A minibinder against ribosome-associated translation inhibitor RaiA

The starting design is a 72-residue minibinder that lays two helices against a largely helical, acidic face of RaiA from Pseudomonadaceae. All structures and outcomes described here are computed, and none is an experimental measurement.

Target sequence: MQILVNSNHSVDVTSSLEEHVKATVESELERFDDQLTRVEVHLNDENSGKSGPQDKRCQMEARVKGHEPISTSHKADSLNLAIDGCAEKLSHALAHALDKKLNHH

Starting design: SKAIRRALRKQLRKVEIKSRKLKIKTKKLRKKYAKYDPDSKKGKKIFKKAMKVHKKWRPLFKKSKRIRRLLQ

Computed backbone of the complex, before any changes:
């Protein structure tokens, strides 16, 4: 699968942040790799320019072969927590939507 | 050939066991990393360790994918 990392104006996507996102998505979604064309990741800091709790948001959209796209989001105190939570939600949503197909023999 | 398929399944089992162990390890490190400031000294140290484990996992994942395609 292809992994694209984007941000709004308030989040700077460093090389380390992009590596973390890609590693997280690759690991969490590995069993769906043959069914996914790409995963788009959007990072947002909802309290731009000011400190605040739970001000980081991650949204992920999985492009699935022969299926409508599946999206999840997660809000947390840090970008890394938001990324991890979002990827876990996406894995669960993909399992729910696609495991009926995977279990057919 | 039946012998070739049997050998591939044995190889796949070995690769998947190693891959699963590394995946569990990298997931624990990512969960730990996520609790730290990424710009902190401690956060950067955990990140490097997590990425080292992930880089060991990636070729095993690719190998298991190749074997699964050959068995299809």
């Amino acid at each position: 699968m292809q992994i694209l990392v984007n941000s709004n104006h308030s989040v700077d996507v460093t090389s380390s942040l992009e590596e973390h996102v890609k590693a997280t998505v690759e690991s969490e979604l590995e069993r769906f790799d043959d069914q996914l064309t790409r995963v788009e990741v959007h990072l947002n800091d909802e309290n731009s320019g000011k400190s605040g709790p739970q001000d980081k948001r991650c949204q992920m959209e999985a492009r699935v072969k022969g299926h409508e796209p599946i999206s999840t989001s997660h809000k947390a105190d840090s970008l890394n927590l938001a990324i991890d939570g979002c990827a876990e939600k996406l894995s669960h949503a993909l399992a729910h939507a696609l495991d009926k197909k995977l279990n057919h023999h | 050939s039946k012998a070739i398929r049997r050998a591939l399944r044995k190889q796949l089992r070995k690769v998947e066991i190693k891959s699963r162990k590394l995946k569990i390890k990298t997931k624990k490190l990512r969960k730990k990393y996520a609790k730290y400031d990424p710009d902190s000294k401690k956060g950067k140290k955990i990140f490097k360790k997590a990425m080292k484990v992930h880089k060991k996992w990636r070729p095993l994942f690719k190998k298991s994918k190749r074997i699964r395609r050959l068995l299809q």

On the binder's first helix, K23, K27, R30 and K31 form salt bridges with target glutamates, while Y33 and A34 sit near target N80. On the second, F47, M51, H54, W57 and F61 follow the target from S16 to D33, and R58 and K65 pair with target E26 and D33. Substitutions are all in the binder, and each variant is compared with the parent sequence, the best design up to that point.

K27L with Y33F is predicted to impair binding. L27 only grazes target E28, where the lysine made a salt bridge. F33 still rests against target H20 and N80 but lacks the hydroxyl for a hydrogen bond to N80. Either polar loss could be responsible.

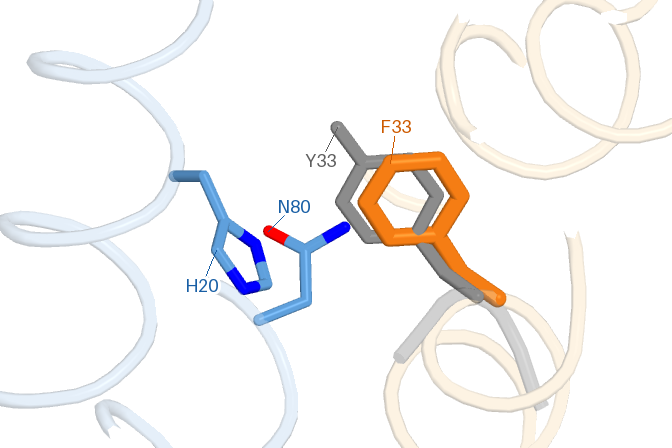
Y33F beside target H20 and N80, with the old side chain in gray, the new one in orange and target residues in blue. These views use one predicted model apiece and draw its polar contacts as dashes; a bond that most other predictions lack is treated as absent in the text.

The variant carrying H54F and R58M ranks far worse, and the model cannot place it reliably. In the parent, H54 touches target A23 and hydrogen-bonds to E26, which also pairs with binder R58. Leaving that carboxylate beside two nonpolar replacements may be the cause.

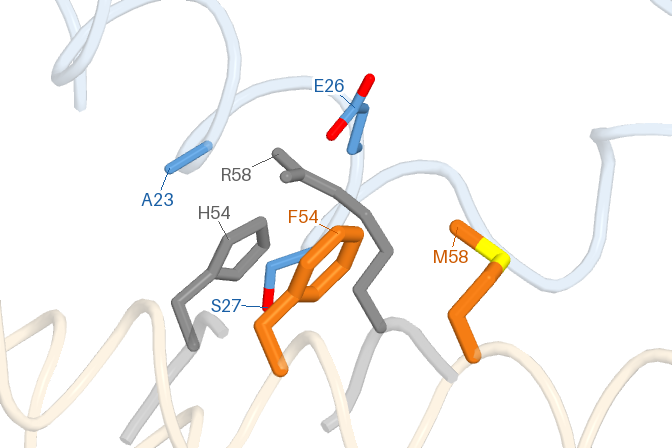
H54F and R58M near target A23, E26 and S27.

Combining K23T and F61Y gives a worse ranking and no dependable binding geometry. The parent's K23 reaches the backbone of target S27 and pairs with E30, while F61 lies against target E30 and D33. Threonine is short and uncharged, a plausible handicap, though the tyrosine's effect cannot be separated from it.

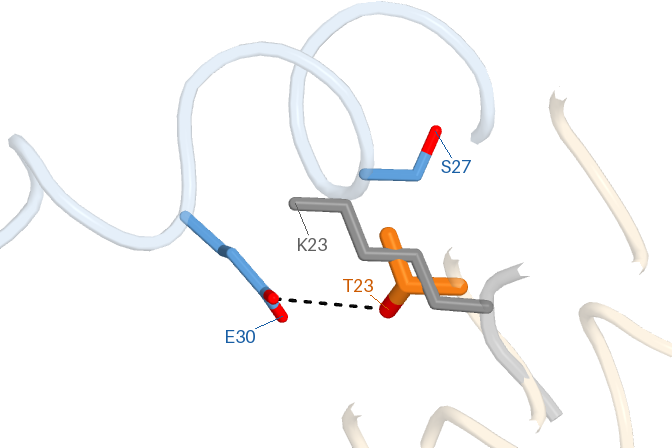
K23T near target S27 and E30.

R58Y is predicted to improve binding. The salt bridge to target E26 gives way to a ring packed against the same residue. Elsewhere, binder K55 and K62 gain salt bridges to target E19 and D33, and binder R30 gains contact with target A23. Position 58 therefore need not be charged, and the ring may help the helix settle. This variant becomes the parent sequence.

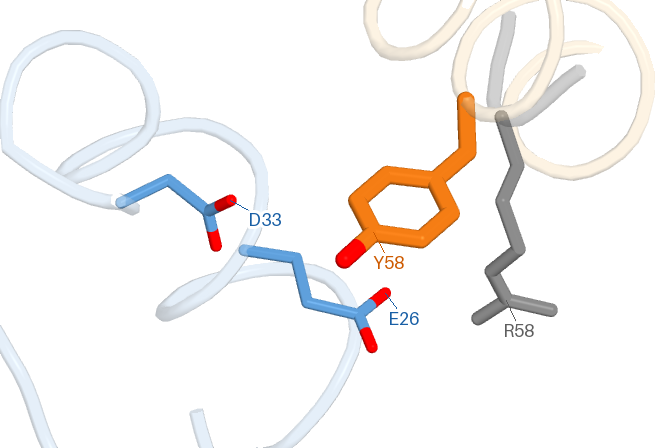
R58Y with target E26 and D33.

With W57F and F61H, the ranking is about the same. Tryptophan spans target E26, S27 and E30, whereas phenylalanine covers only E30. H61 adds hydrogen bonds to target E30 and D33, and binder Y58 gains one to D33, perhaps offsetting the lost packing. The parent is kept.

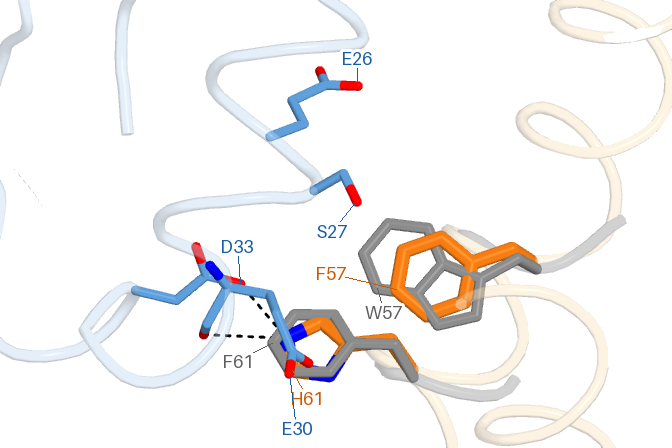
F61H and W57F along target E26, S27, E30 and D33.

F47V plus K65Y is predicted to impair binding severely, leaving the placement uncertain. In the parent, F47 covers target S16, E19 and H20, and K65 pairs with target D34. A smaller side chain at one end of the contact strip and a lost charge at the other could both contribute.

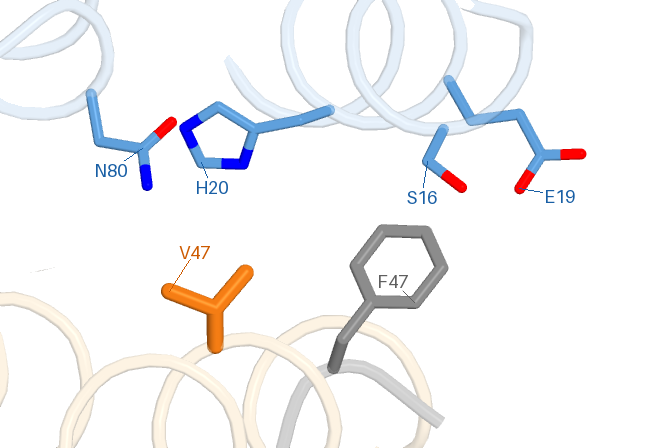
F47V near target S16, E19, H20 and N80.

On its own, W57F ranks worse. The smaller ring keeps target S27 and E30 but gives up E26, and the salt bridge from binder K55 to target E19 disappears. New hydrogen bonds from binder R30 to target T24 and from Y58 to target D33 apparently do not compensate in this parent.

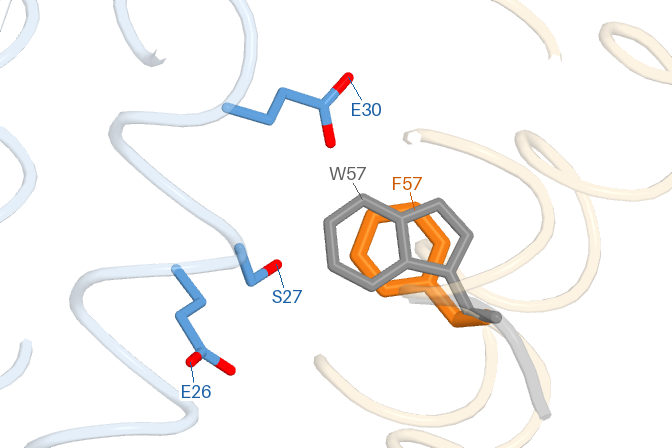
W57F facing target E26, S27 and E30.

R30D together with F47M ranks far worse, with no trustworthy arrangement of the two chains. The parent's R30 lies along target H20, A23 and T24, hydrogen-bonds to S27 and pairs with E28. Aspartate is much shorter and would likely repel E28. The ring at binder position 47 is also gone, so the blame cannot be divided.

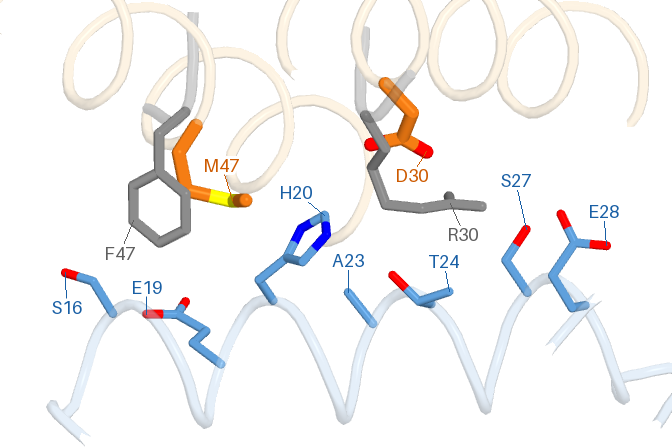
R30D and F47M, with the variant laid onto the earlier design's pose, near target S16, E19, H20, T24 and E28.

For A34V with K65R, the prediction is improved binding. Alanine touches target N80, and the larger valine extends this contact to L81. R65 preserves the lysine's salt bridge to target D34. Binder K31 gains a bridge to target D84, although R30 loses contact with target T24 and E28. Added nonpolar packing is a plausible explanation, but this pair alone cannot establish it. Both substitutions enter the parent sequence.

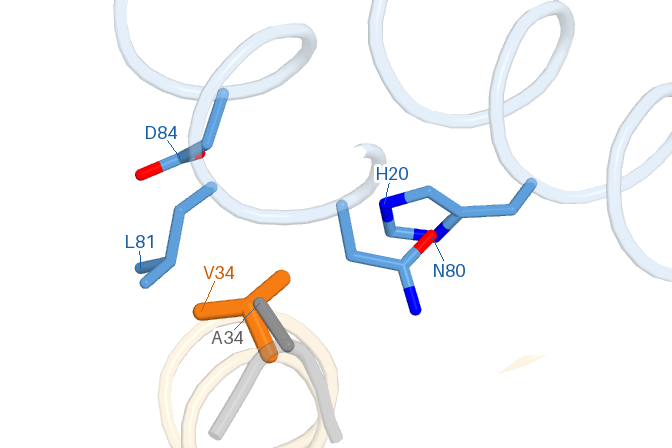
A34V among target H20, N80, L81 and D84.

I46L combined with W57F ranks better. Neither isoleucine nor leucine at position 46 touches the target consistently, and F57 keeps only target E30 from the tryptophan's footprint. Binder R30 leaves target A23, recovers T24 and E28, and adds a salt bridge to D84. Since W57F alone ranks worse in an earlier parent, the gain may depend on L46 or on the intervening substitutions, and the local contacts do not explain it. Both changes are carried forward.

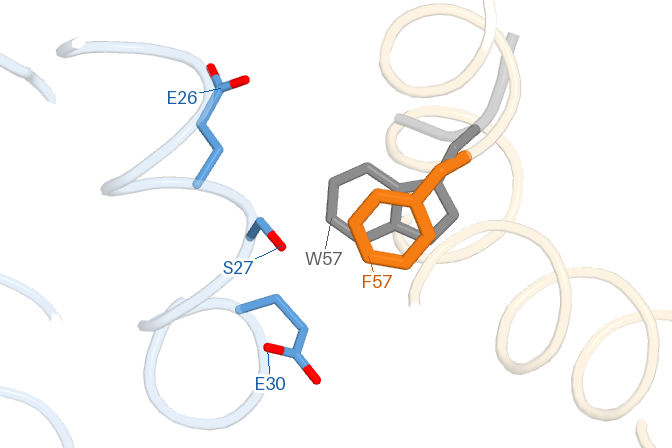
W57F near target E26, S27 and E30.

Introducing R30M and Y33K is predicted to impair binding sharply, and no reliable complex emerges. Methionine cannot reproduce the arginine's salt bridges to target E28 and D84. Lysine replaces a ring that both rests on and hydrogen-bonds to target H20. Moving the positive charge along the binder helix does not appear to make up for these losses.

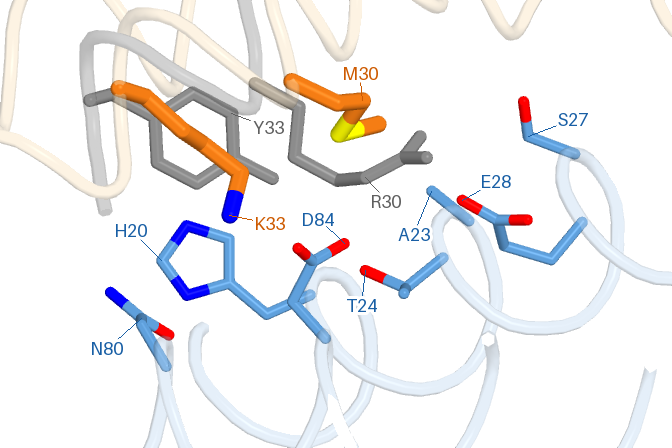
R30M and Y33K near target H20, T24, E28, N80 and D84.

A far worse ranking follows K31F and M51S, again without a settled position on the target. The parent's K31 pairs with target D84 and E88, which phenylalanine cannot do. M51 lies over target E19 and A23, and serine is probably too small to cover them. Either change might be enough.

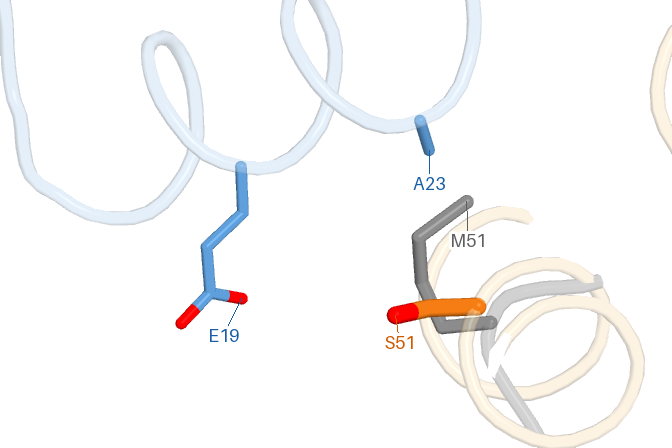
M51S opposite target E19 and A23.

The single reversion V34A ranks far worse. Valine sits firmly against target N80 and L81, while alanine only brushes these and nearby S78 and D84. Binder K31 also loses its salt bridge to target D84. This isolates the valine's value in the current parent and suggests that its extra bulk seats the first helix.

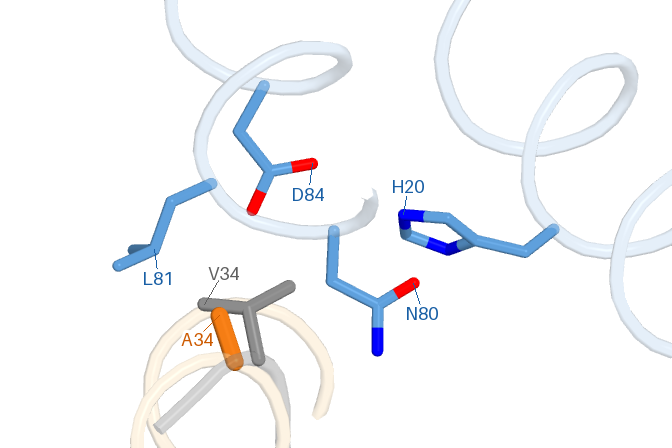
V34A with target H20, N80, L81 and D84.

T26A with R65K leaves predicted binding essentially unchanged. Threonine has only marginal contact with target S27, so alanine gives up little. K65 pairs with target D33 as well as D34, and binder K23 gains a hydrogen bond to the backbone of target S27. Either basic residue seems acceptable at position 65, and the parent stays as it is.

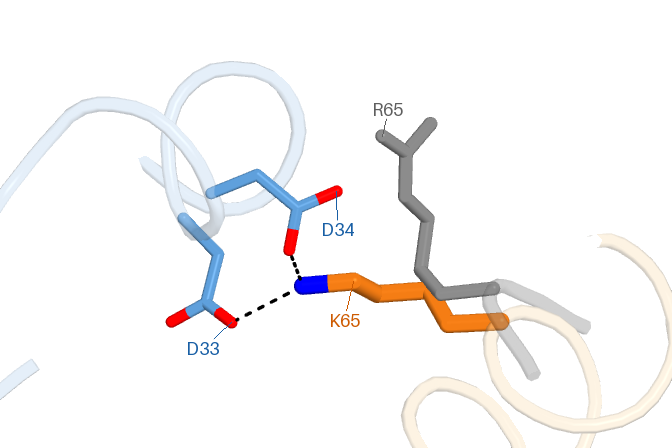
R65K beside target D33 and D34.

F57T is predicted to impair binding greatly. Threonine hydrogen-bonds to target E30 in place of the ring's packing. Farther away, binder R30 loses its packing on target H20, Y33 its hydrogen bond to H20, and F47 its contact with target S16. A bulky ring at position 57 may help position the whole binder.

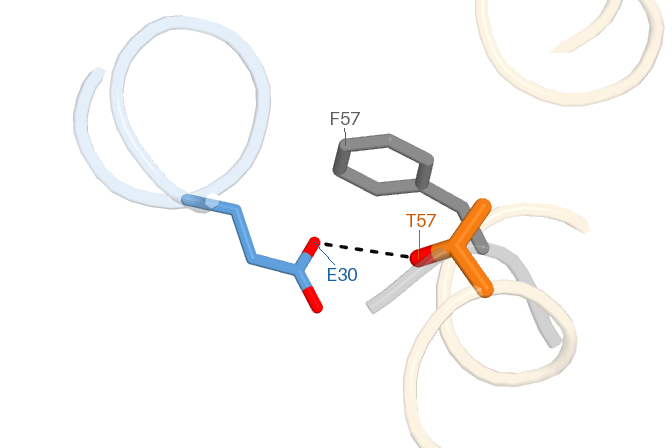
F57T at target E30, with the old binder laid onto the new pose.

Y33L paired with K55M ranks far worse, and its placement is unresolved. Leucine lacks the ring and hydroxyl that tyrosine presents to target H20. K55 has only a glancing contact with target E19, which makes the tyrosine the likelier loss, although removing a positive charge near this acidic face could also matter.

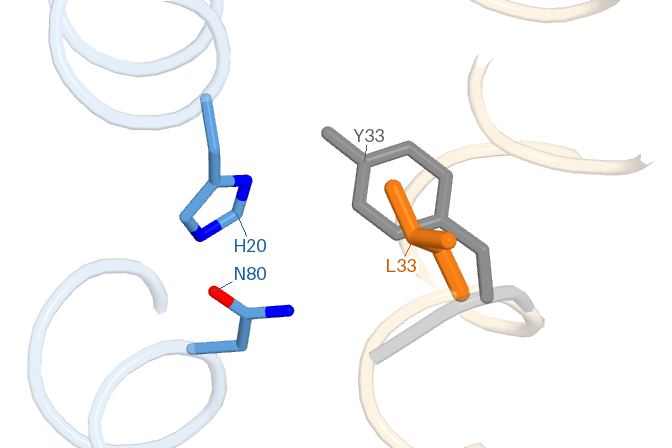
Y33L near target H20 and N80, with the variant laid onto the earlier design's pose.

The best design overall carries A34V, I46L, W57F, R58Y and K65R. It ranks far better than the starting design, and its interface is predicted with confidence.

Final design: SKAIRRALRKQLRKVEIKSRKLKIKTKKLRKKYVKYDPDSKKGKKLFKKAMKVHKKFYPLFKKSRRIRRLLQ

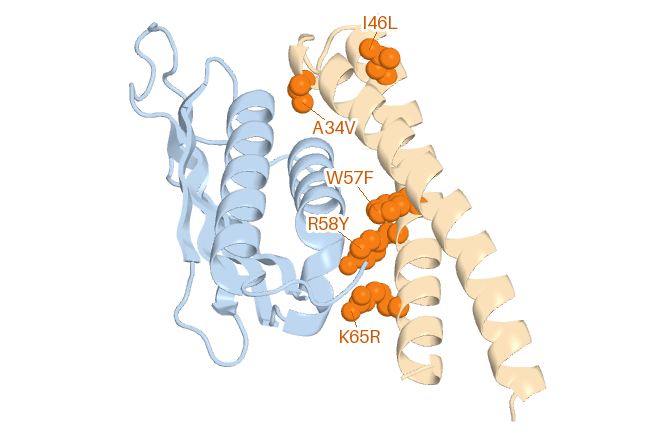
The whole final complex, with the target in pale blue, the binder in pale orange and side chains that differ from the start as orange spheres.

Against this target, the predictions favor close packing bordered by long, positively charged side chains. On the binder's first helix, K23 pairs with target E30, K27 with E28, R30 with E28 and D84, and K31 with D84 and E88. On the second, K62 meets target D33, while R65 and R69 meet D34. Lysine also appears to serve at position 65.

The clearest packing preferences, each supported by a single substitution, are valine over alanine at binder position 34 against target N80 and L81, a ring over threonine at 57 against target E30, and tyrosine over arginine at 58 against target E26. The choice between phenylalanine and tryptophan at 57 seems to depend on the surrounding sequence. The predictions also favor keeping binder Y33 and F47 around target H20, M51 over target E19 and A23, H54 hydrogen-bonded to target E26, and a ring at 61 beside target E30. Those preferences, like the ones for the basic residues, are less certain because the positions are tested only in pairs or not at all.

The changes to avoid, as modelled, are shrinking the packing side chains to small ones, removing or reversing the first helix's positive charges, and stripping the hydrogen-bonding groups from Y33 and H54.